# A nanobody against a Streptomyces NIPSNAP family protein

The target is a NIPSNAP family containing protein from Streptomyces, possibly a single domain of it: MITCVVEYVIDPVKIEAFERFGSRWMELVDRHGGQHHGYFLPSEGASDRALALFSFPSLAAYEEYRTLFGSDPDFIDADRIRDESGCVLRYERTFMRPLLPESS

The starting nanobody, numbered sequentially along its chain, is: EVQLVESGGGLVQAGGSLRLSCAASGSIDDDPDMGWYRQAPGKQRVVVASIFSSGRTNYSNSVKGRFTISRDNAKNTVYLQMNSLKPEDTAVYYCWLVDYYDTAYWGQGTQVTVSS

Structure prediction before any mutation:
């Protein structure tokens, strides 16, 4: 399992658009073989930082998932929310190996 | 910005072959993922073939064994060799590229028409 950590710099005035964008992406990741761990939005401190975490079984599964970005109308529509609003100013993406508490 | 230009489409009889080419230009990072979508009239655009930065390839079940994707990294060019063409392969074929930052690009498409 591999976890993608996305660090966003957002426009705080457009937080509602960012929330719509994140809500759509959480559903799409879960639908297409990933597990979304949520978006984490500004509360105290910096008003322009957000975080999203999601996992796939492997990098190969993630590669296949990425092929949908230009073909699936739901991904195109979700990207339109981000692109038309300008809510995301930039982001960085890091792939990490998860170390999680044992669940049972 | 990335620009993609497809070529090699045309009209061909069933059982024939075509080779599509796609040249990518602009600010391309190292080893993008590339491939081909197709869209038949009134249908959703679908993935046909992929070639990943690792060199791994993947094909839709409808074309596996008939189509072969390849890439010339020196020219940022991807090819689709289409053999044993069927009328069902008639579509606009779009080259696509997904860069390291998950930004997707695609070209204007090239028409492939397979007559019976």
């Amino acid at each position: 399992m591999i976890t993608c950590v996305v660090e966003y710099v957002i426009d705080p005035v457009k937080i509602e658009a960012f929330e719509r964008f994140g809500s759509r992406w959480m559903e799409l990741v879960d639908r297409h073989g990933g597990q979304h761990h949520g978006y984490f939005l500004p509360s105290e401190g910096a008003s322009d930082r957000a975080l999203a975490l999601f996992s796939f079984p492997s990098l190969a599964a993630y590669e296949e998932y990425r092929t949908l970005f230009g073909s699936d109308p739901d991904f195109i529509d979700a990207d339109r929310i981000r692109d038309e609003s300008g809510c995301v100013l930039r982001y960085e993406r890091t792939f990490m190996r998860p170390l999680l508490p044992e669940s049972s | 910005e990335v620009q993609l230009v497809e070529s090699g489409g045309g009209l061909v009889q069933a059982g024939g072959s075509l080779r599509l080419s796609c040249a990518a230009s602009g600010s391309i990072d190292d080893d993008p993922d590339m491939g081909w979508y197709r869209q038949a009239p009134g249908k959703q655009r679908v993935v046909v073939a992929s070639i990943f930065s690792s060199g791994r390839t993947n094909y839709s079940n409808s074309v596996k064994g008939r189509f072969t994707i390849s890439r010339d990294n020196a020219k940022n060019t991807v090819y689709l060799q289409m053999n044993s063409l069927k009328p069902e392969d008639t579509a606009v074929y779009y080259c696509w590229l997904v860069d390291y930052y998950d930004t997707a690009y695609w070209g204007q498409g090239t028409q492939v028409t397979v007559s019976s």

All structures and outcomes here are predicted by computation, and none has been measured.

## CDR3 around the target's Arg66 and Phe69

The binder's Val98, in CDR3, rests against Arg66 on a target helix. What happens on changing valine 98 to tyrosine?

The mutant is a much poorer predicted binder than the starting design, which remains the incumbent, meaning the best design so far. No reliable complex emerges. A long aromatic side chain probably needs more room than the compact valine occupies.

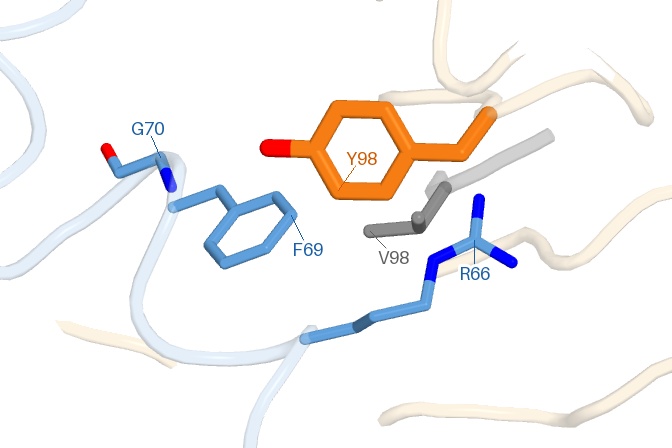
Valine 98 to tyrosine near target Arg66, Phe69 and Gly70, with the old side chain gray, the new one orange and target residues blue. Here and below, any dashes link polar atoms that lie close in one sampled model; the description keeps to bonds found in a majority of the models.

The binder's Asp102 forms salt bridges with target Arg66 and Arg93, lies against them and Phe69, and hydrogen-bonds to Tyr62. How does aspartate 102 to serine compare?

This is a far better predicted binder, and it becomes the incumbent. Ser102 hydrogen-bonds to Arg66 and keeps the Phe69 contact, while the binder's Val98 now reaches Phe69 too. Although the salt bridges are gone, the smaller, neutral residue may let the loop settle against the ring without burying a charge.

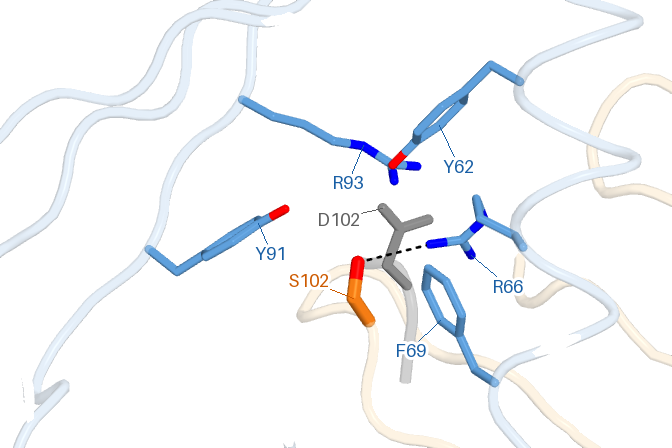
Aspartate 102 to serine among target Tyr62, Arg66, Phe69 and Arg93.

Further along CDR3, Ala104 also touches the target's Phe69. What comes of alanine 104 to tryptophan?

Predicted binding falls sharply, and the mutant cannot be placed on the target with confidence. Tryptophan could in principle stack on phenylalanine, but a gap that suits a methyl group is probably too shallow for it.

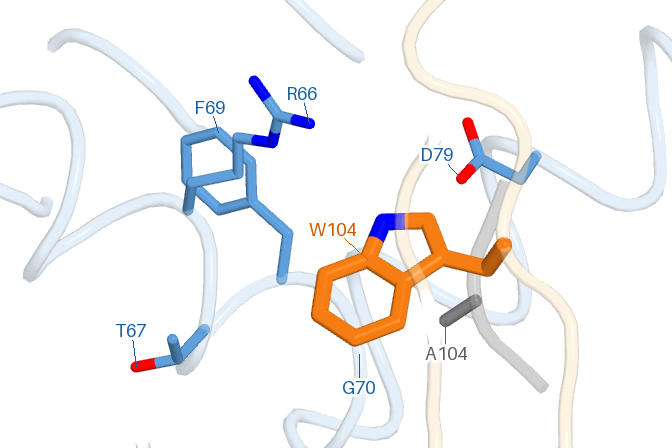
Alanine 104 to tryptophan near target Phe69, Gly70 and Asp79.

What about alanine 104 to methionine, at the same contact with target Phe69?

It too is a much poorer predicted binder, with no dependable pose. Methionine is hydrophobic and flexible, yet even this adaptable chain seems too long for the space.

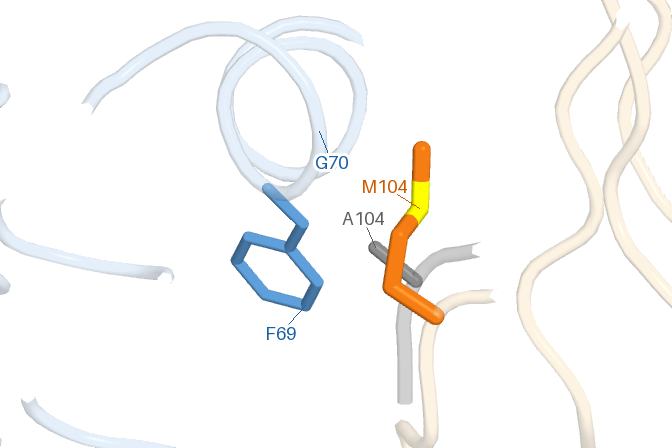
Alanine 104 to methionine beside target Phe69 and Gly70.

The incumbent's Ser102 hydrogen-bonds to target Arg66 and touches Phe69. How does serine 102 to leucine fare?

The result is a far poorer predicted binder whose position on the target is uncertain. Leucine has no hydroxyl to offer Arg66, and its bulk may hold the loop away from the surface.

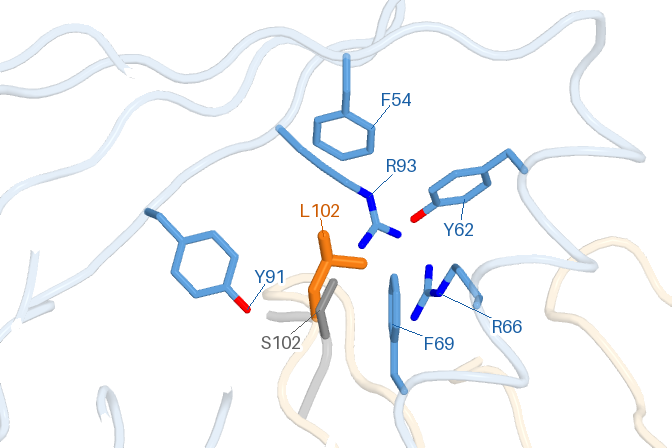
Serine 102 to leucine among target Tyr62, Arg66, Phe69 and Arg93.

And serine 102 to threonine, at the same site between target Arg66 and Phe69?

Again the mutant is a much poorer predicted binder, lacking a convincing pose. Threonine keeps a hydroxyl, so that group alone is not enough. Its extra methyl, branching close to the backbone, may crowd the site or alter the loop. Together, the variants suggest that this position favors a very small, unbranched, polar residue.

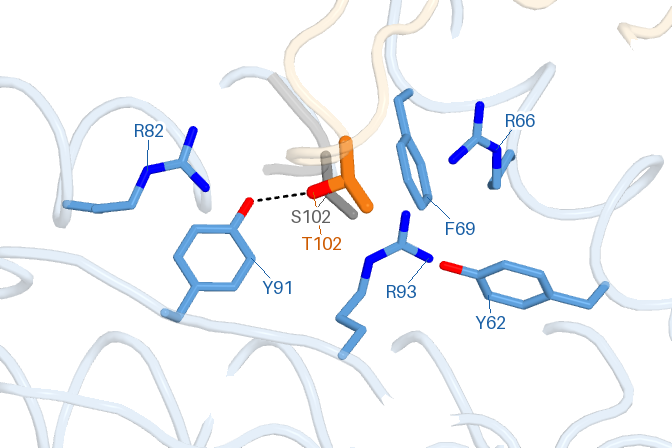
Serine 102 to threonine near target Arg66, Phe69, Arg82 and Arg93.

The binder's Tyr101 lies against Tyr91 on a target strand. What does tyrosine 101 to phenylalanine do?

It makes a far poorer predicted binder. Phe101 still touches Tyr91 and hydrogen-bonds to it through the backbone, but the binder's Val98 loses its contact with target Phe69. Removing the hydroxyl may shift the loop, although these modest contact changes do not explain so large a drop.

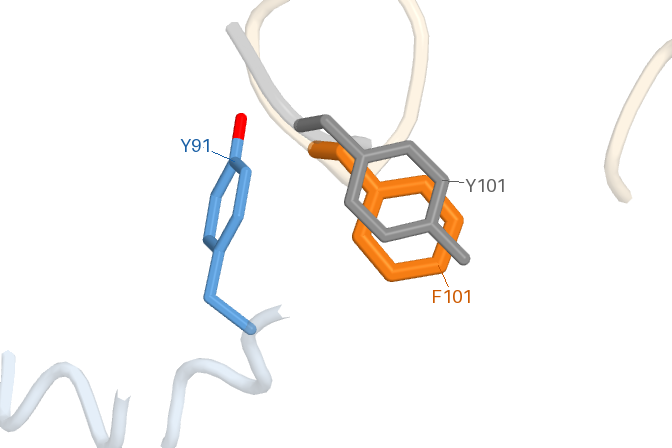
Tyrosine 101 to phenylalanine beside target Tyr91.

## CDR2 and the helix bearing Glu63 and Glu64

In CDR2, Arg56 forms salt bridges with target Glu63 and Glu64, touches Ala60 and hydrogen-bonds to its backbone. What follows from arginine 56 to glutamine?

A much poorer predicted binder results, with no trustworthy docking arrangement. Glutamine can form hydrogen bonds, but it is shorter and neutral. This acidic patch probably depends on arginine's reach and positive charge.

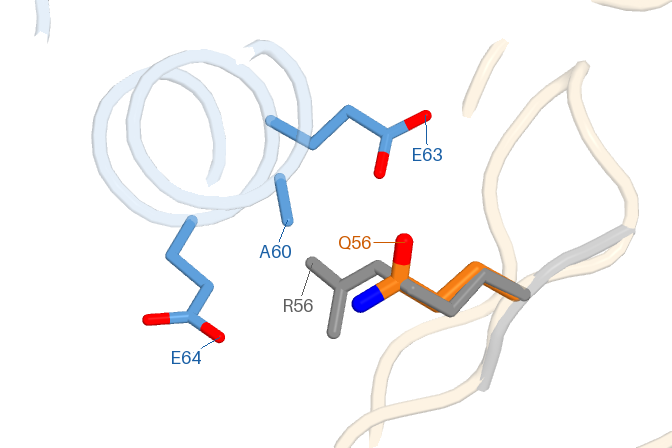
Arginine 56 to glutamine, overlaid on the incumbent's pose, with target Ala60, Glu63 and Glu64.

The binder's Phe52 lies across target Glu63, Glu64 and Thr67. How does phenylalanine 52 to lysine turn out?

The mutant is a far poorer predicted binder, and its placement is unresolved. Nearby glutamates do not guarantee that a positive charge will help. The flat ring probably covers Thr67 and the glutamates' nonpolar stems in a way that a thin, flexible lysine cannot.

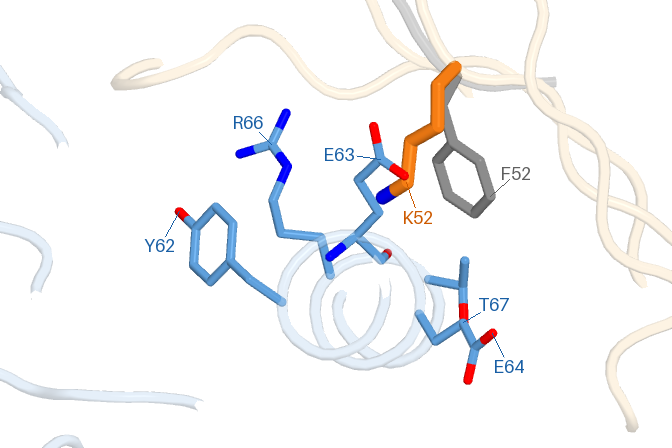
Phenylalanine 52 to lysine, overlaid on the incumbent's pose, with target Glu63, Glu64 and Thr67.

Ser50, also in CDR2, only grazes the target's Thr67. What is the effect of serine 50 to aspartate?

It gives a much poorer predicted binder with no credible complex. So light a contact explains little. Possibly a carboxylate is costly to bury near Thr67, or is repelled by the glutamates on the same helix.

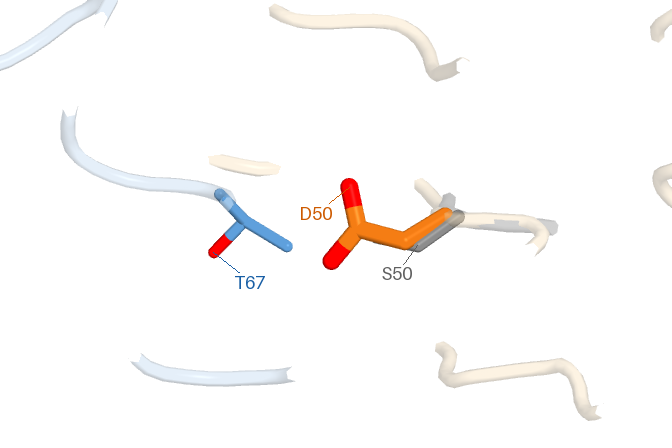
Serine 50 to aspartate, overlaid on the incumbent's pose, with target Thr67.

The binder's Ser54 hydrogen-bonds to target Glu63. Where does serine 54 to proline leave the design?

It is a far poorer predicted binder, without a well-defined pose. Proline has neither a hydroxyl nor a backbone NH to donate to the glutamate, and its rigid ring may also distort the CDR2 turn.

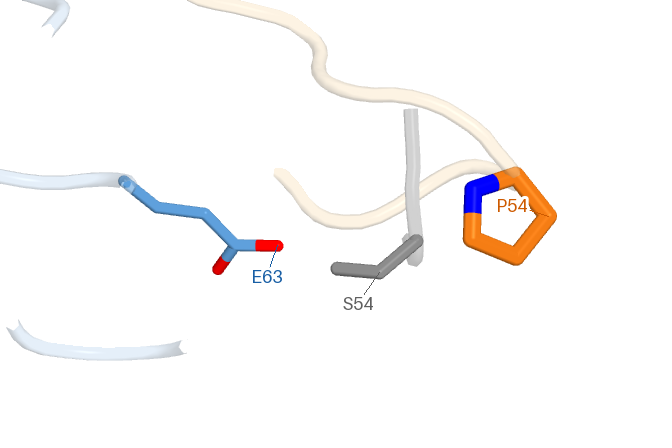
Serine 54 to proline beside target Glu63.

## Contacts on the target's strand and helix

Back in CDR3, Tyr100 stretches along target Tyr91, Glu92 and Arg93 and hydrogen-bonds to the Arg93 backbone. What does tyrosine 100 to glutamate bring?

This mutant is a much poorer predicted binder, and no firm pose is found. Glutamate could pair with Arg93, but it gives up the ring's broad surface and brings a like charge toward Glu92. Either cost could outweigh a salt bridge.

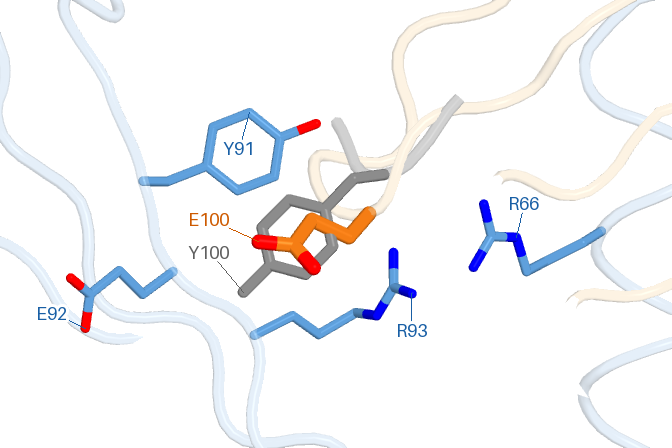
Tyrosine 100 to glutamate near target Tyr91, Glu92 and Arg93.

The binder's Asn58, in CDR2, hydrogen-bonds to target Glu64. How does asparagine 58 to serine compare with the incumbent?

The mutant is a better predicted binder and takes over as incumbent, carrying Ser58 alongside Ser102. Serine keeps the hydrogen bond to Glu64, so the contacts do not explain the gain. A shorter side chain may make the same bond with less strain.

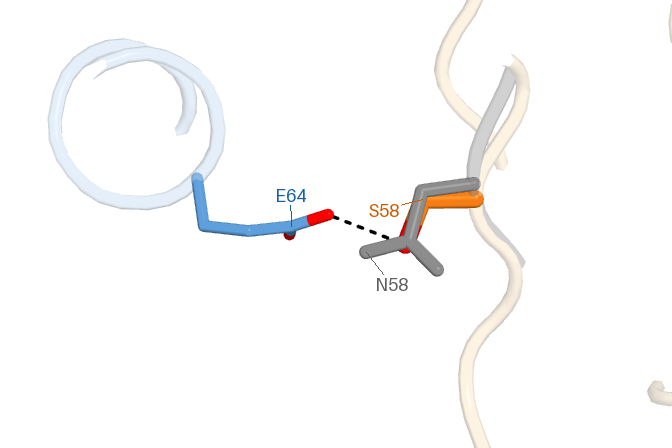
Asparagine 58 to serine beside target Glu64.

The binder's Phe52 still covers target Glu63, Glu64 and Thr67. What happens with phenylalanine 52 to arginine?

The design becomes a far poorer predicted binder that cannot be positioned reliably. Arginine has a flat end group, but it fares as lysine does. Both results suggest that this spot needs nonpolar cover more than positive charge, which the binder's Arg56 already supplies.

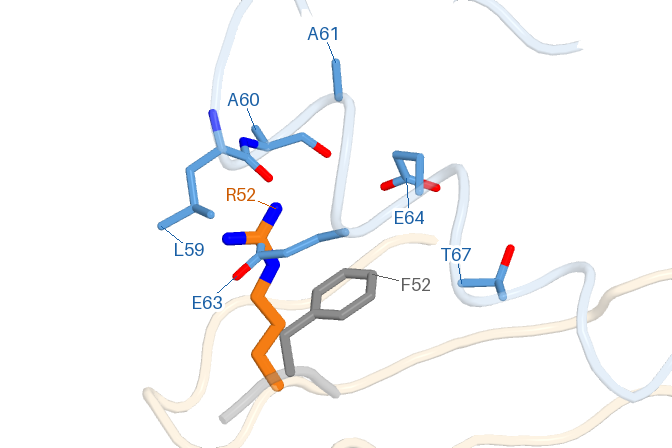
Phenylalanine 52 to arginine, overlaid on the incumbent's pose, with target Glu63, Glu64 and Thr67.

In CDR3, Asp99 uses its backbone to hydrogen-bond to target Arg66. What is the outcome of aspartate 99 to tryptophan?

A much poorer predicted binder emerges, with its pose in doubt. Tryptophan has the same backbone atoms, so the contact alone does not account for this. Aspartate may help shape the loop, or the large ring may displace its neighbors.

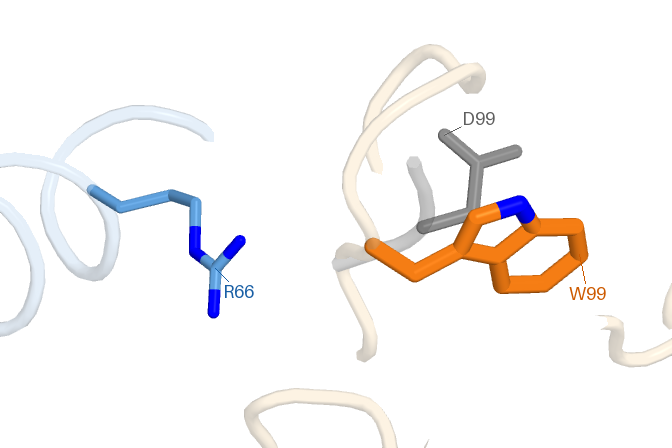
Aspartate 99 to tryptophan beside target Arg66.

## CDR1 and the flanks of the interface

Pro32, in CDR1, has no lasting contact with the target. How does proline 32 to tyrosine fare?

It is about as good a predicted binder as the incumbent, and the substitution is not kept. Tyr32 makes no consistent target contact either. Elsewhere, the binder's Asp31 gains a salt bridge to target Arg93, while Phe52 loses touch with target Glu64. These shifts may offset each other, or both may matter little.

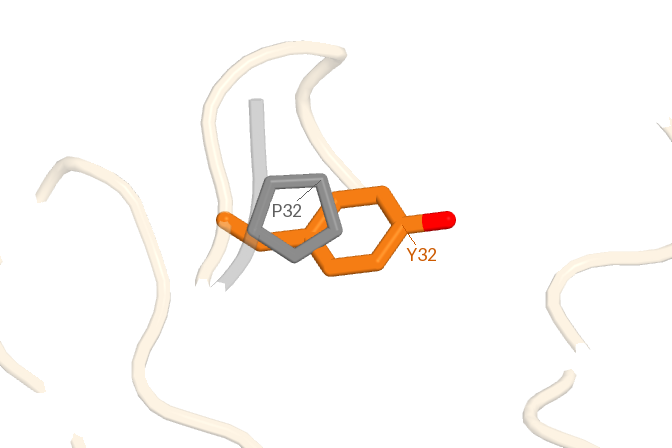
Proline 32 to tyrosine, with no target residue close enough to be drawn.

The binder's Ala104 sets its methyl group against target Phe69. What about alanine 104 to serine?

This is a far poorer predicted binder, with no settled place on the target. Serine is only a little larger, so bulk is unlikely to be the whole story. Taken with tryptophan and methionine, the result suggests that the position must be both small and nonpolar.

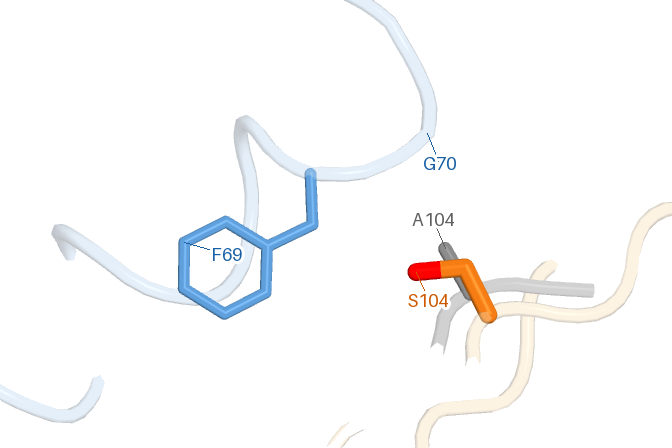
Alanine 104 to serine, overlaid on the incumbent's pose, with target Phe69 and Gly70.

The binder's Ser50 still just brushes target Thr67. How does serine 50 to aspartate behave now that the incumbent carries Ser58?

As before, it is a much poorer predicted binder without a reliable pose. Shortening the nearby residue 58 does not rescue it, which supports the inference that a carboxylate is unwelcome here.

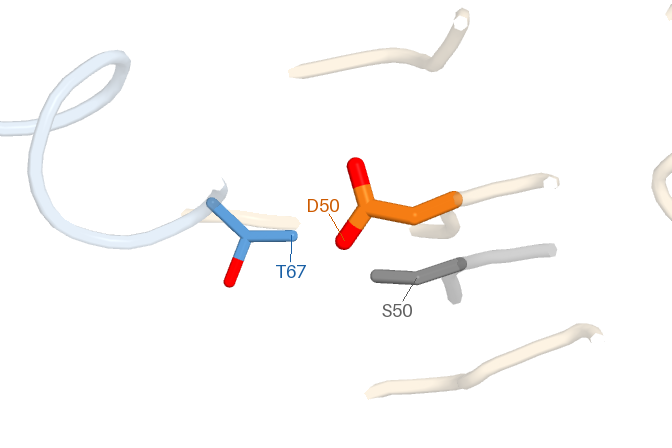
Serine 50 to aspartate beside target Thr67.

Thr103, in CDR3, hydrogen-bonds to Arg82 on a target helix that also bears Asp79 and Asp83. What results from threonine 103 to lysine?

The mutant is a better predicted binder and becomes the incumbent. Lys103 forms salt bridges with Asp79 and Asp83 and lies against Asp83. The backbones of the binder's Tyr101 and Ser102 now hydrogen-bond to Arg82. Lysine's length and charge probably let it reach the aspartates while the loop backbone takes over the arginine contact.

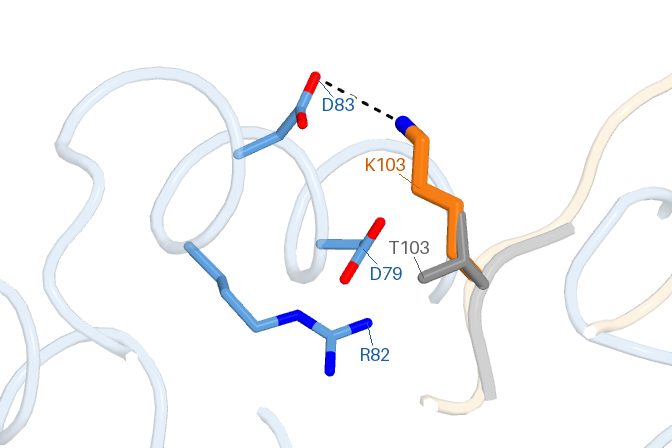
Threonine 103 to lysine among target Asp79, Arg82 and Asp83.

## The resulting complex

The best design combines asparagine 58 to serine, aspartate 102 to serine and threonine 103 to lysine. It is a far better predicted binder than the starting nanobody, and its interface is modelled with confidence.

Its sequence is: EVQLVESGGGLVQAGGSLRLSCAASGSIDDDPDMGWYRQAPGKQRVVVASIFSSGRTSYSNSVKGRFTISRDNAKNTVYLQMNSLKPEDTAVYYCWLVDYYSKAYWGQGTQVTVSS

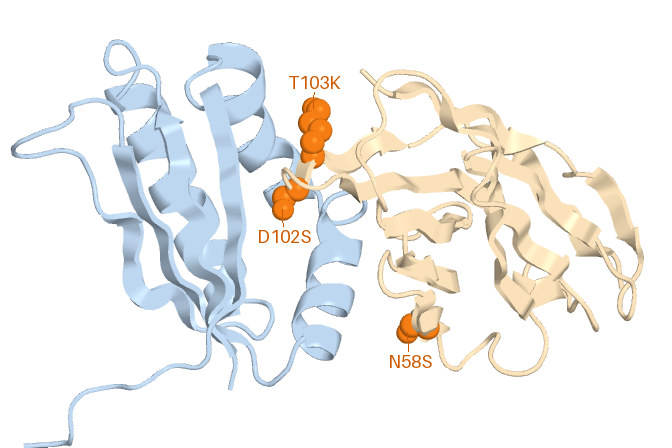
The whole final complex, with the target pale blue, the binder pale orange and the side chains that differ from the start as orange spheres.

## What this target wants from a binder

Around the target's Arg66 and Phe69, the predictions favor compact CDR3 side chains: valine at 98, serine at 102 and alanine at 104. Along the target strand from Tyr91 to Arg93, they favor the binder's Tyr100 and Tyr101, with Asp99 retained beside them.

The target's acidic patches appear to suit long, positive side chains in particular places: the binder's Arg56 for Glu63 and Glu64, and Lys103 for Asp79 and Asp83. Around Arg56, the predictions favor the ring of Phe52 and small hydrogen-bond donors at 54 and 58.

The binder's Asp33 pairs with target Arg66, and its Tyr37, Arg45, Val47, Trp96 and Trp106 cover the region of target Thr67, Gly70 and Ser71. These positions are not varied, so their preferences remain untested.

The predictions argue against extra bulk at binder positions 98, 99, 102 and 104, a hydroxyl added at 104 or removed at 101, proline at 54 and loss of the charge at 56. They also disfavor positive charge at 52 and negative charge at 50, 100 or 102. An opposite charge nearby is not sufficient reason for a substitution, since the side chain must also fit the space and preserve the packing around it.